# Substitutions in a minibinder against an allophanate hydrolase C-terminal domain-containing protein

Target, from Actinomycetota: MTRIFFNGQAMVGGPFHASVADALIGPVTTAPGYRFFSIRDVCPGLLPDPSVSTAIEGELYDITLDHLRDVILPGEPAELELGVIKLADGTACLSMLLARGELDRGVHQEITTYGGWRPYLATLGRTA

Starting binder: MKYTEQEKELALEAVKLKGPEAEKLFQKYLKEKDKKKKEKIRKKLRKKFGSSMDQYIEVFENN

Co-folded model of the target and the binder:
């Protein structure tokens, strides 16, 4: 079992939630120091950046390593890579992160000010 | 910046999920003492297994 932070399509109400629904612990927020990006308005990307004080909303899950390896990771987009993050409560978990070279491509809209995927989607008139 | 033992355990889990070649090379990186050889292994890890390998190294080395 491992703890993983989901901040996009796997969250409650999202298109991939069913595969992780039984593993939900609850809503959580990252520690300060994270930026947030929209990838084609399909899924978000989280980026650690110690120069900022912003934190991003998401959901914490407790899943098996086999499920992560065999189900979750194969379905993730090429722009994301698995990493380690800190949560607001001082604990750590796994999370998909925007791959370090992706920011330099300049094609992902920064959505940090919305504080989470659902608030951003609401500005587009979407729920998921 | 110091990383916790929890963070080190998570980084190692993430390396293991990349497969046995990644795990072997990561362990070789950690054991290597020569700075120039160590940097060559780091670049190989990044190229073969992605930029997240840099984060995992940072977690273990308390950069």
């Amino acid at each position: 079992m491992t703890r993983i932070f989901f901040n996009g399509q796997a969250m409650v109400g999202g298109p991939f939630h069913a595969s992780v629904a039984d593993a939900l612990i609850g809503p959580v927020t990252t520690a300060p120091g994270y930026r947030f990006f929209s990838i084609r308005d399909v899924c978000p990307g989280l980026l650690p950046d110690p120069s900022v004080s912003t934190a991003i909303e998401g959901e914490l899950y407790d899943i098996t390593l086999d499920h992560l390896r065999d189900v979750i990771l194969p379905g993730e987009p090429a722009e994301l890579e698995l990493g380690v993050i800190k949560l607001a409560d001082g604990t750590a978990c796994l999370s998909m992160l925007l791959a370090r070279g992706e920011l330099d491509r300049g094609v992902h809209q920064e959505i940090t000010t919305y504080g989470g995927w659902r608030p951003y989607l609401a500005t587009l008139g979407r729920t998921a | 910046m110091k990383y916790t033992e929890q963070e080190k355990e998570l980084a190692l889990e993430a390396v293991k999920l990349k497969g046995p070649e990644a795990e072997k090379l990561f362990q070789k990186y950690l054991k290597e003492k020569d700075k120039k050889k160590k940097e060559k292994i780091r670049k190989k890890l990044r190229k073969k297994f992605g930029s997240s390998m840099d984060q995992y190294i940072e977690v273990f080395e308390n950069n």

All structures and binding outcomes here are computed predictions, not measurements.

## Step 1: R46E

Is the R46E variant predicted to gain or lose affinity compared with the incumbent, the best design so far?

Neither; predicted affinity is conserved. Binder Arg46, in helix 3, lies near the like-charged target Arg100. Glutamate removes that pairing but finds no lasting contact of its own. The starting design remains the incumbent.

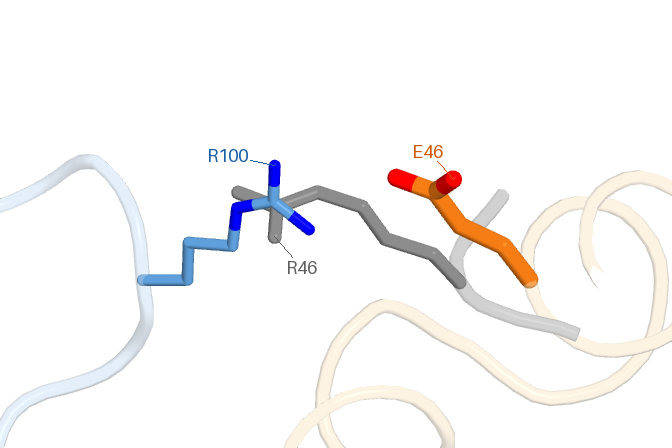
R46E near target Arg100, with the old side chain gray, the new one orange and target residues blue. Throughout, dashed lines are the polar contacts of just the one model drawn; the description keeps to bonds found in a majority of the models.

## Step 2: A14V

What does A14V do to the modelled interaction?

It loosens the interaction greatly and is discarded. Alanine and valine at this helix 1 position both rest against target Leu82, while binder Glu7 loses its packing against target Lys86. The contacts hardly explain so large a drop, though branched valine may fit the space or the helix poorly.

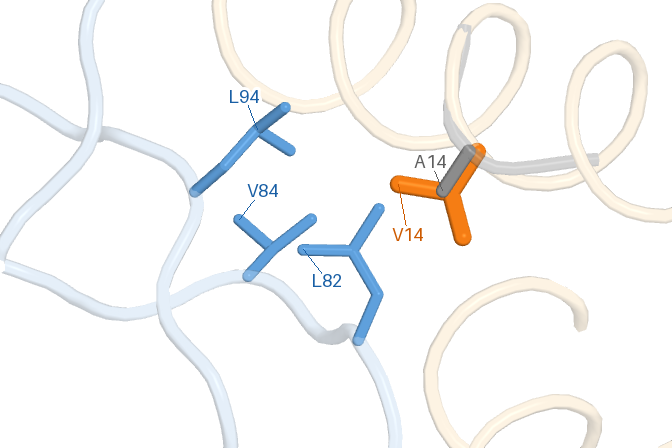
A14V with target Leu82, Val84 and Leu94.

## Step 3: S51E

Is S51E estimated to strengthen, weaken or preserve binding?

Preserve it, by this estimate, so the incumbent stays. Binder Ser51, in helix 4, hydrogen-bonds to target Glu81 and the backbone of target Arg100. Glutamate trades the Glu81 bonds for a like-charge pairing, but bonds to the target backbone at both Arg100 and Gly101, which may compensate.

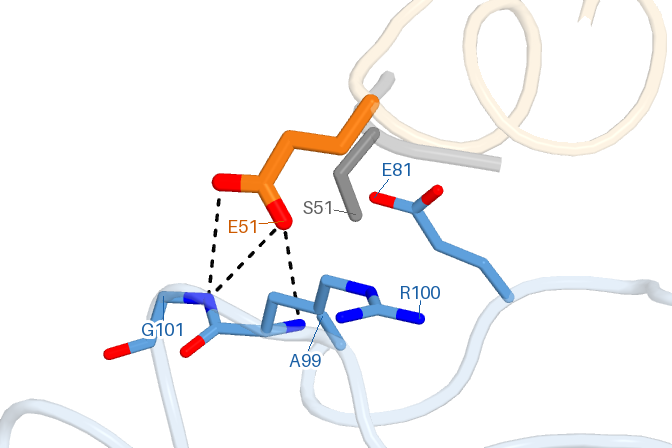
S51E with target Glu81, Arg100 and Gly101.

## Step 4: A11S

Would you expect A11S to help the binder engage the target?

No, predicted engagement seems unaffected, and the substitution is not kept. Both small side chains only graze target Val84 from helix 1. The salt bridge from binder Glu7 to target Lys86 disappears at no evident cost.

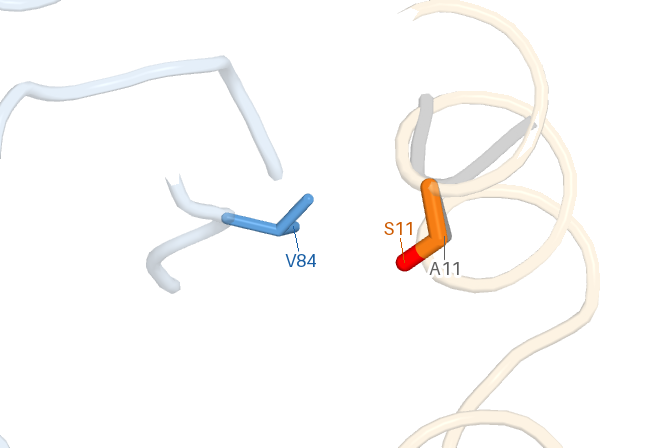
A11S beside target Val84.

## Step 5: S52R

Does the S52R variant gain or lose predicted affinity?

It loses predicted affinity and is dropped. Arginine keeps this helix 4 position's packing and backbone hydrogen bond with target Glu81, and also reaches target Leu97 and the Leu98 backbone. Binder Glu7 loses its salt bridge, but that was harmless in step 4, so the cause is unclear.

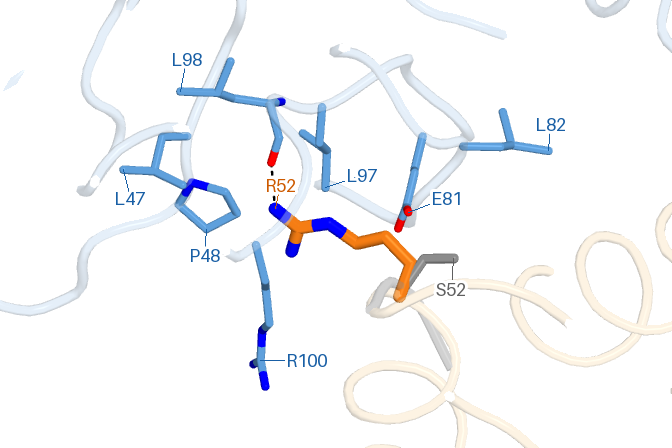
S52R with target Glu81, Leu97 and Leu98.

## Step 6: L10Y+A11S

What does L10Y+A11S do to the predicted interaction?

Nothing notable; the modelled interaction holds and the incumbent stays. Binder Leu10, in helix 1, covers a largely nonpolar strand patch of target Val84, Ala92, Cys93 and Leu94. Tyrosine keeps these contacts and adds target Arg3, suggesting room for a ring. Binder Ser11 again only brushes Val84.

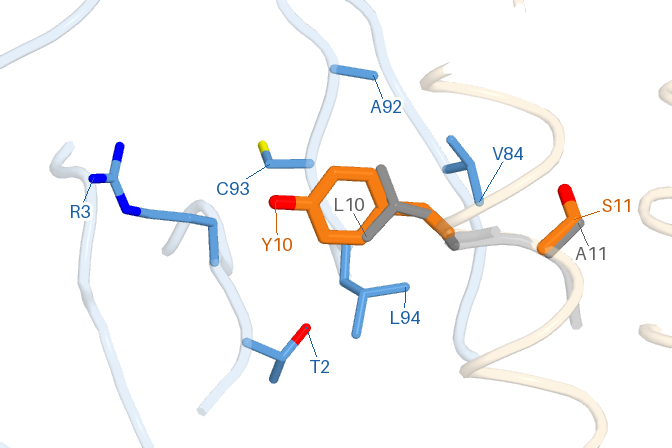
L10Y+A11S with target Arg3, Val84, Ala92, Cys93 and Leu94.

## Step 7: E7Y+A11L

Does E7Y+A11L strengthen, weaken or preserve computed binding?

It weakens it, by this estimate, and the pair is set aside. In helix 1, binder Tyr7 swaps the salt bridge with target Lys86 for a hydrogen bond to its backbone and adds packing on target Ile85. Binder Leu11 now presses against target Val84. Two larger side chains may crowd this strand, but neither can be blamed individually.

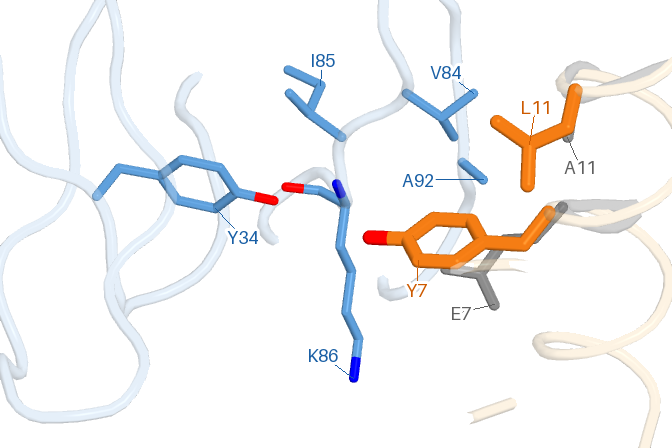
E7Y+A11L with target Val84, Ile85, Lys86 and Ala92.

## Step 8: E13F

Should E13F be expected to help engagement?

No, it is predicted to hinder engagement and is not kept. Binder Glu13, in helix 1, hydrogen-bonds to target Thr2. Phenylalanine cannot make that bond and instead lies against target Thr2, Leu65 and Leu94. The rigid ring may fit awkwardly despite its nonpolar neighbors.

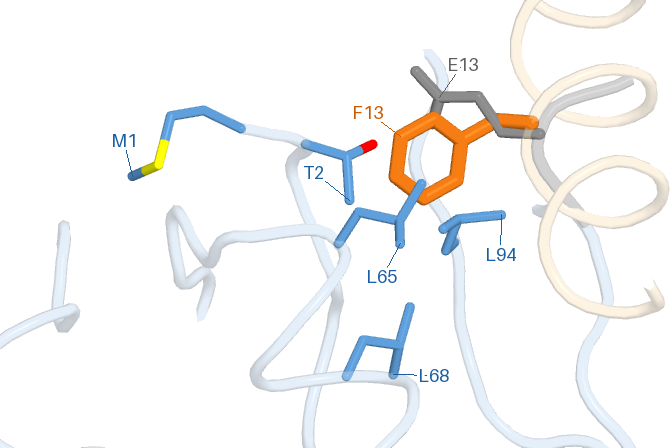
E13F with target Thr2, Leu65 and Leu94.

## Step 9: L10M

Is the L10M variant predicted to gain or lose affinity?

Neither; computed affinity is conserved, and leucine stays. Flexible, nonpolar methionine covers the same target patch of Val84, Ala92, Cys93 and Leu94, which probably makes it an adequate stand-in.

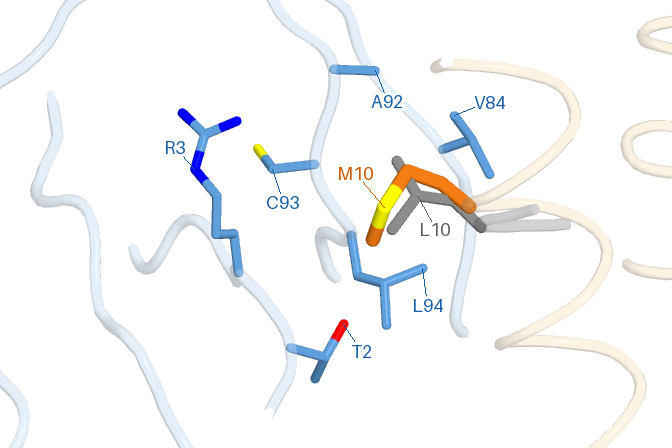
L10M with target Val84, Ala92, Cys93 and Leu94.

## Step 10: K18A+N62D

What does K18A+N62D do to the modelled interaction?

It tightens the predicted interaction, and this variant becomes the incumbent. Neither binder position, 18 in helix 1 or 62 in the terminal loop, holds a target contact before or after. Both substitutions make the binder more negative, which might matter, but the contacts do not explain the gain and neither can take sole credit.

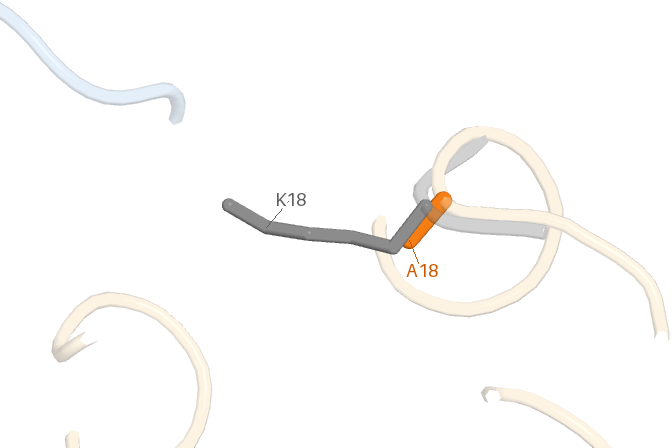
K18A, with no target residue close enough to draw.

## Step 11: V59I

Is V59I estimated to strengthen, weaken or preserve binding?

Strengthen it, by this estimate, so V59I joins the incumbent. Binder Val59, in helix 4, has no persistent target contact, whereas isoleucine reaches target Val84. Its extra carbon plausibly closes a small nonpolar gap. Binder Ser51 also regains hydrogen bonds to target Glu81 and Arg100 that lapsed in step 10.

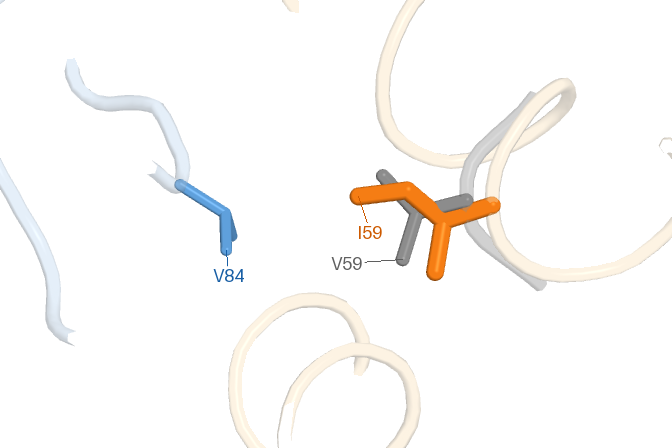
V59I beside target Val84.

## Step 12: L10M+Y56W

Would you expect L10M+Y56W to help engagement?

No, it should hinder modelled engagement, and the pair is discarded. Binder Met10 keeps leucine's contacts, and Trp56, in helix 4, keeps tyrosine's hydrogen bond to the backbone of target Leu82. Binder Glu13 loses its bond to target Thr2. Since L10M alone was neutral in an earlier incumbent, the larger tryptophan is the likelier cause.

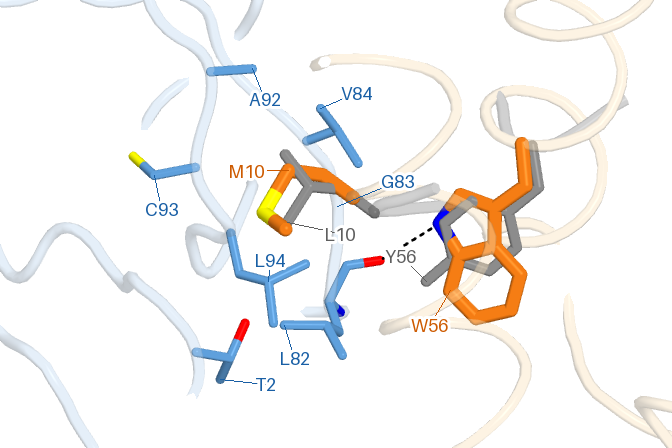
L10M+Y56W with target Leu82, Val84, Ala92 and Leu94.

## Step 13: L10A+Q55L

Does the L10A+Q55L variant gain or lose predicted affinity?

It loses predicted affinity and is dropped. Binder Ala10 reaches only Val84 of the target patch. In helix 4, binder Gln55 touches Val84 and hydrogen-bonds to its backbone; leucine gives up both contacts and leans on target Glu81. Either loss could contribute.

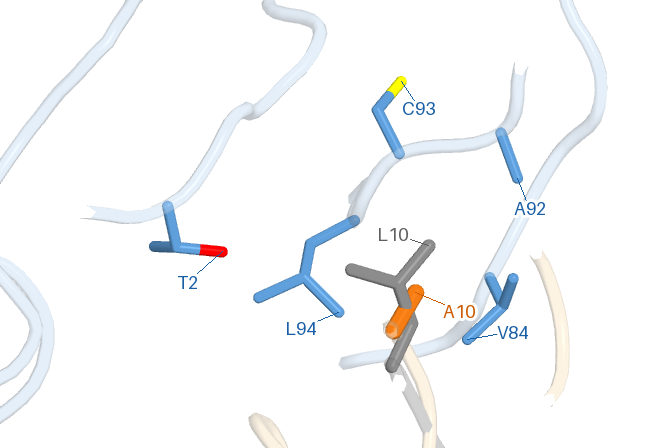
L10A with target Val84, Ala92, Cys93 and Leu94.

## Step 14: L10A+S51W

What does L10A+S51W do to the computed interaction?

It loosens the interaction greatly, so the incumbent stays. Binder Ala10 again leaves most of the patch uncovered. Binder Trp51 still lies against target Arg100 but loses serine's hydrogen bonds to it and to target Glu81. The salt bridge from binder Glu58 to Arg100 also goes. The two substitutions' shares cannot be separated.

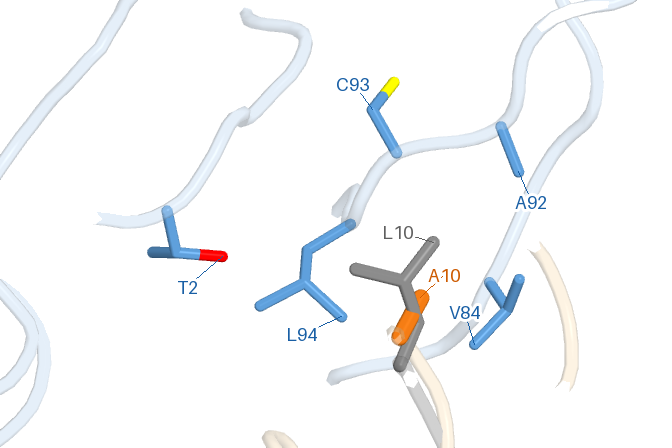
L10A beside target Thr2, Val84, Ala92, Cys93 and Leu94.

## Step 15: E13L

Does E13L strengthen, weaken or preserve predicted binding?

It preserves it, by this estimate, and is not adopted. Leucine keeps the incumbent's packing against target Thr2 and Leu65 but loses the Thr2 hydrogen bond. That bond therefore seems dispensable, suggesting that phenylalanine's size or shape was the trouble in step 8.

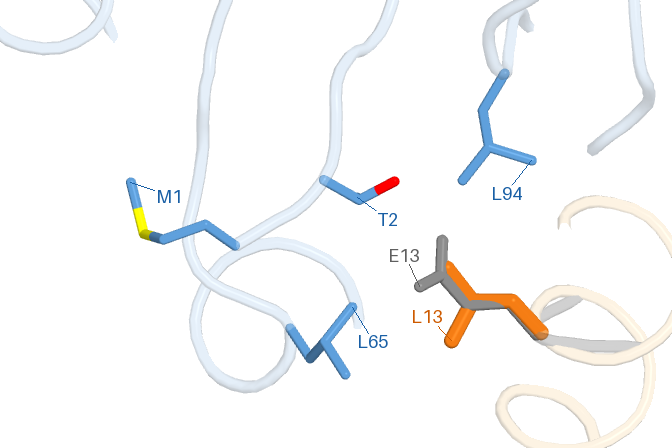
E13L with target Thr2 and Leu65.

## Step 16: L10Q

Should L10Q be expected to help engagement?

No, it is predicted to hinder engagement severely and is discarded. Glutamine touches the same residues as leucine and adds a hydrogen bond to the backbone of target Leu94. Burying a polar amide against this patch probably costs more than the bond repays, whereas methionine and tyrosine offer ample nonpolar surface.

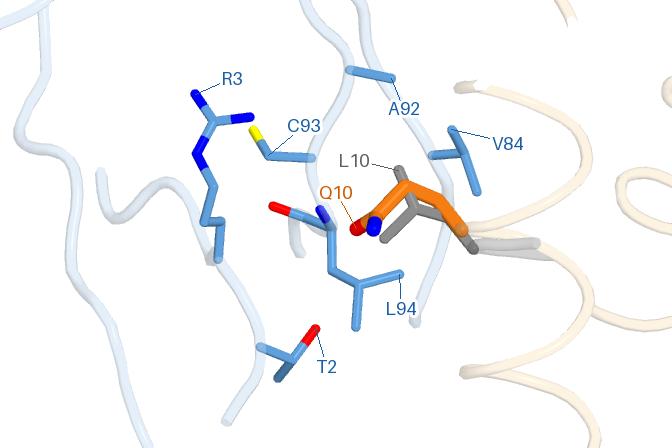
L10Q with target Val84, Ala92, Cys93 and Leu94.

## Step 17: D34S

Is the D34S variant predicted to gain or lose affinity?

Neither; modelled affinity is conserved and the incumbent stays. Neither side chain at this binder loop position makes lasting contact with the target, so removing a charge here seems to matter little.

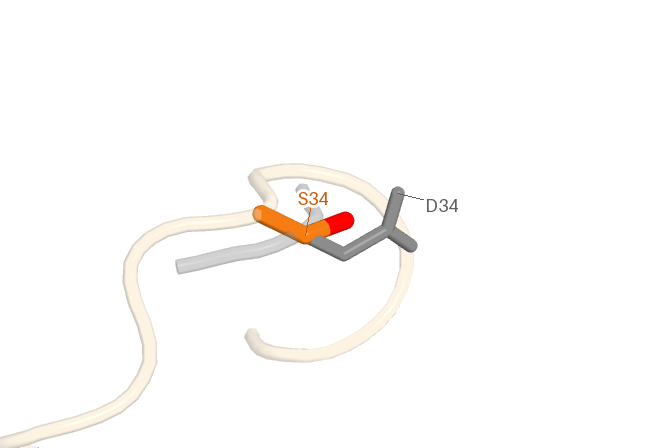
D34S, with no target residue close enough to draw.

## Step 18: Q55R

What does Q55R do to the predicted interaction?

Nothing notable; the modelled interaction holds, and glutamine stays. Arginine abandons target Val84 for a salt bridge with target Glu81, packing on Leu97 and a hydrogen bond to the Leu98 backbone. It also lies against the like-charged target Arg100, so gains and losses may cancel.

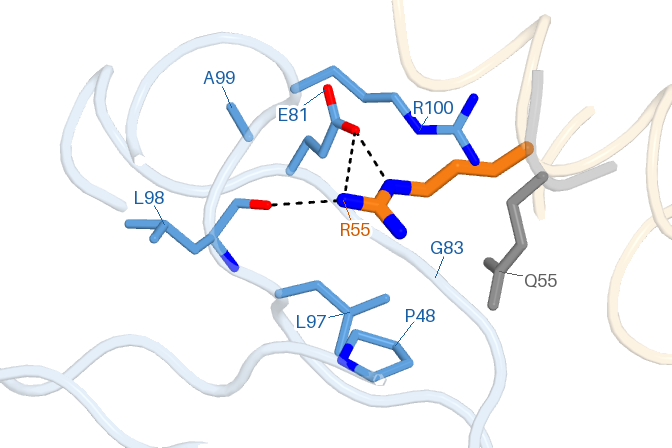
Q55R with target Glu81, Leu97, Leu98 and Arg100.

## Step 19: F60M

Is F60M estimated to strengthen, weaken or preserve binding?

Strengthen it, by this estimate, and the variant becomes the incumbent. Neither side chain at this helix 4 position holds a target contact. Elsewhere, the backbone of binder Lys2 gains a hydrogen bond to target Lys86, and binder Leu17 meets target Leu65. The benefit is probably indirect, perhaps through altered packing within the binder.

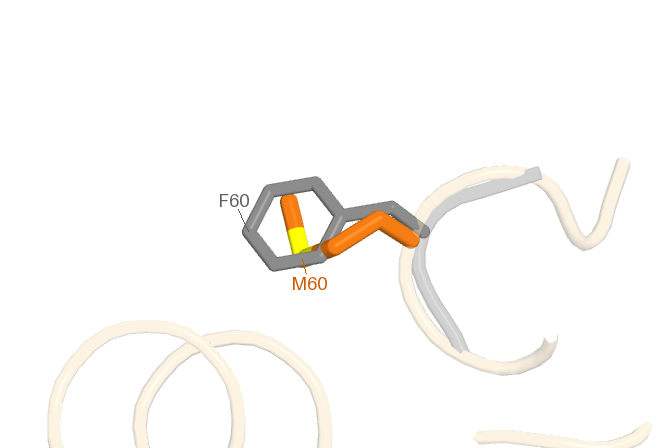
F60M, with no target residue close enough to draw.

## The resulting design

The best design overall carries K18A+V59I+F60M+N62D and is predicted to bind far better than the start, with a confidently modelled interface.

Final binder: MKYTEQEKELALEAVKLAGPEAEKLFQKYLKEKDKKKKEKIRKKLRKKFGSSMDQYIEIMEDN

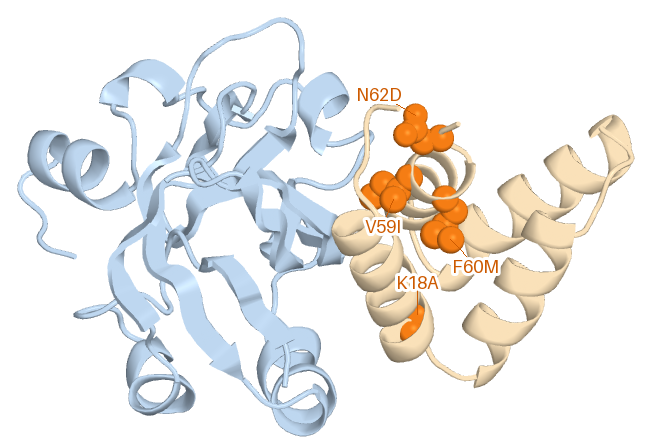
The final complex, with the target pale blue, the binder pale orange and side chains that differ from the start as orange spheres.

## What this target wants from a binder

The predictions favor nonpolar cover for the target's strands around Val84, Ala92, Cys93 and Leu94. Binder position 10 suits leucine and tolerates methionine or tyrosine, while isoleucine at 59 extends the cover on Val84. Binder Leu17 meets the target helix at Leu65, Leu68 and Arg69.

Polar contacts surround this core. Binder Gln6, Gln55 and Tyr56 bond to the target backbone, Ser51 and Ser52 meet target Glu81, and Glu7 and Glu58 pair with target Lys86 and Arg100. Some have latitude: binder position 51 accepts glutamate, 55 arginine and 13 leucine.

The predictions disfavor glutamine at binder position 10, valine at 14, phenylalanine at 13 and arginine at 52. With less certainty, because they appear only in pairs, they also disfavor alanine at 10, tryptophan at 51 or 56, leucine at 55, and E7Y+A11L. Extra contacts do not guarantee a predicted gain, and positions without direct contact, such as 60, can still provide one.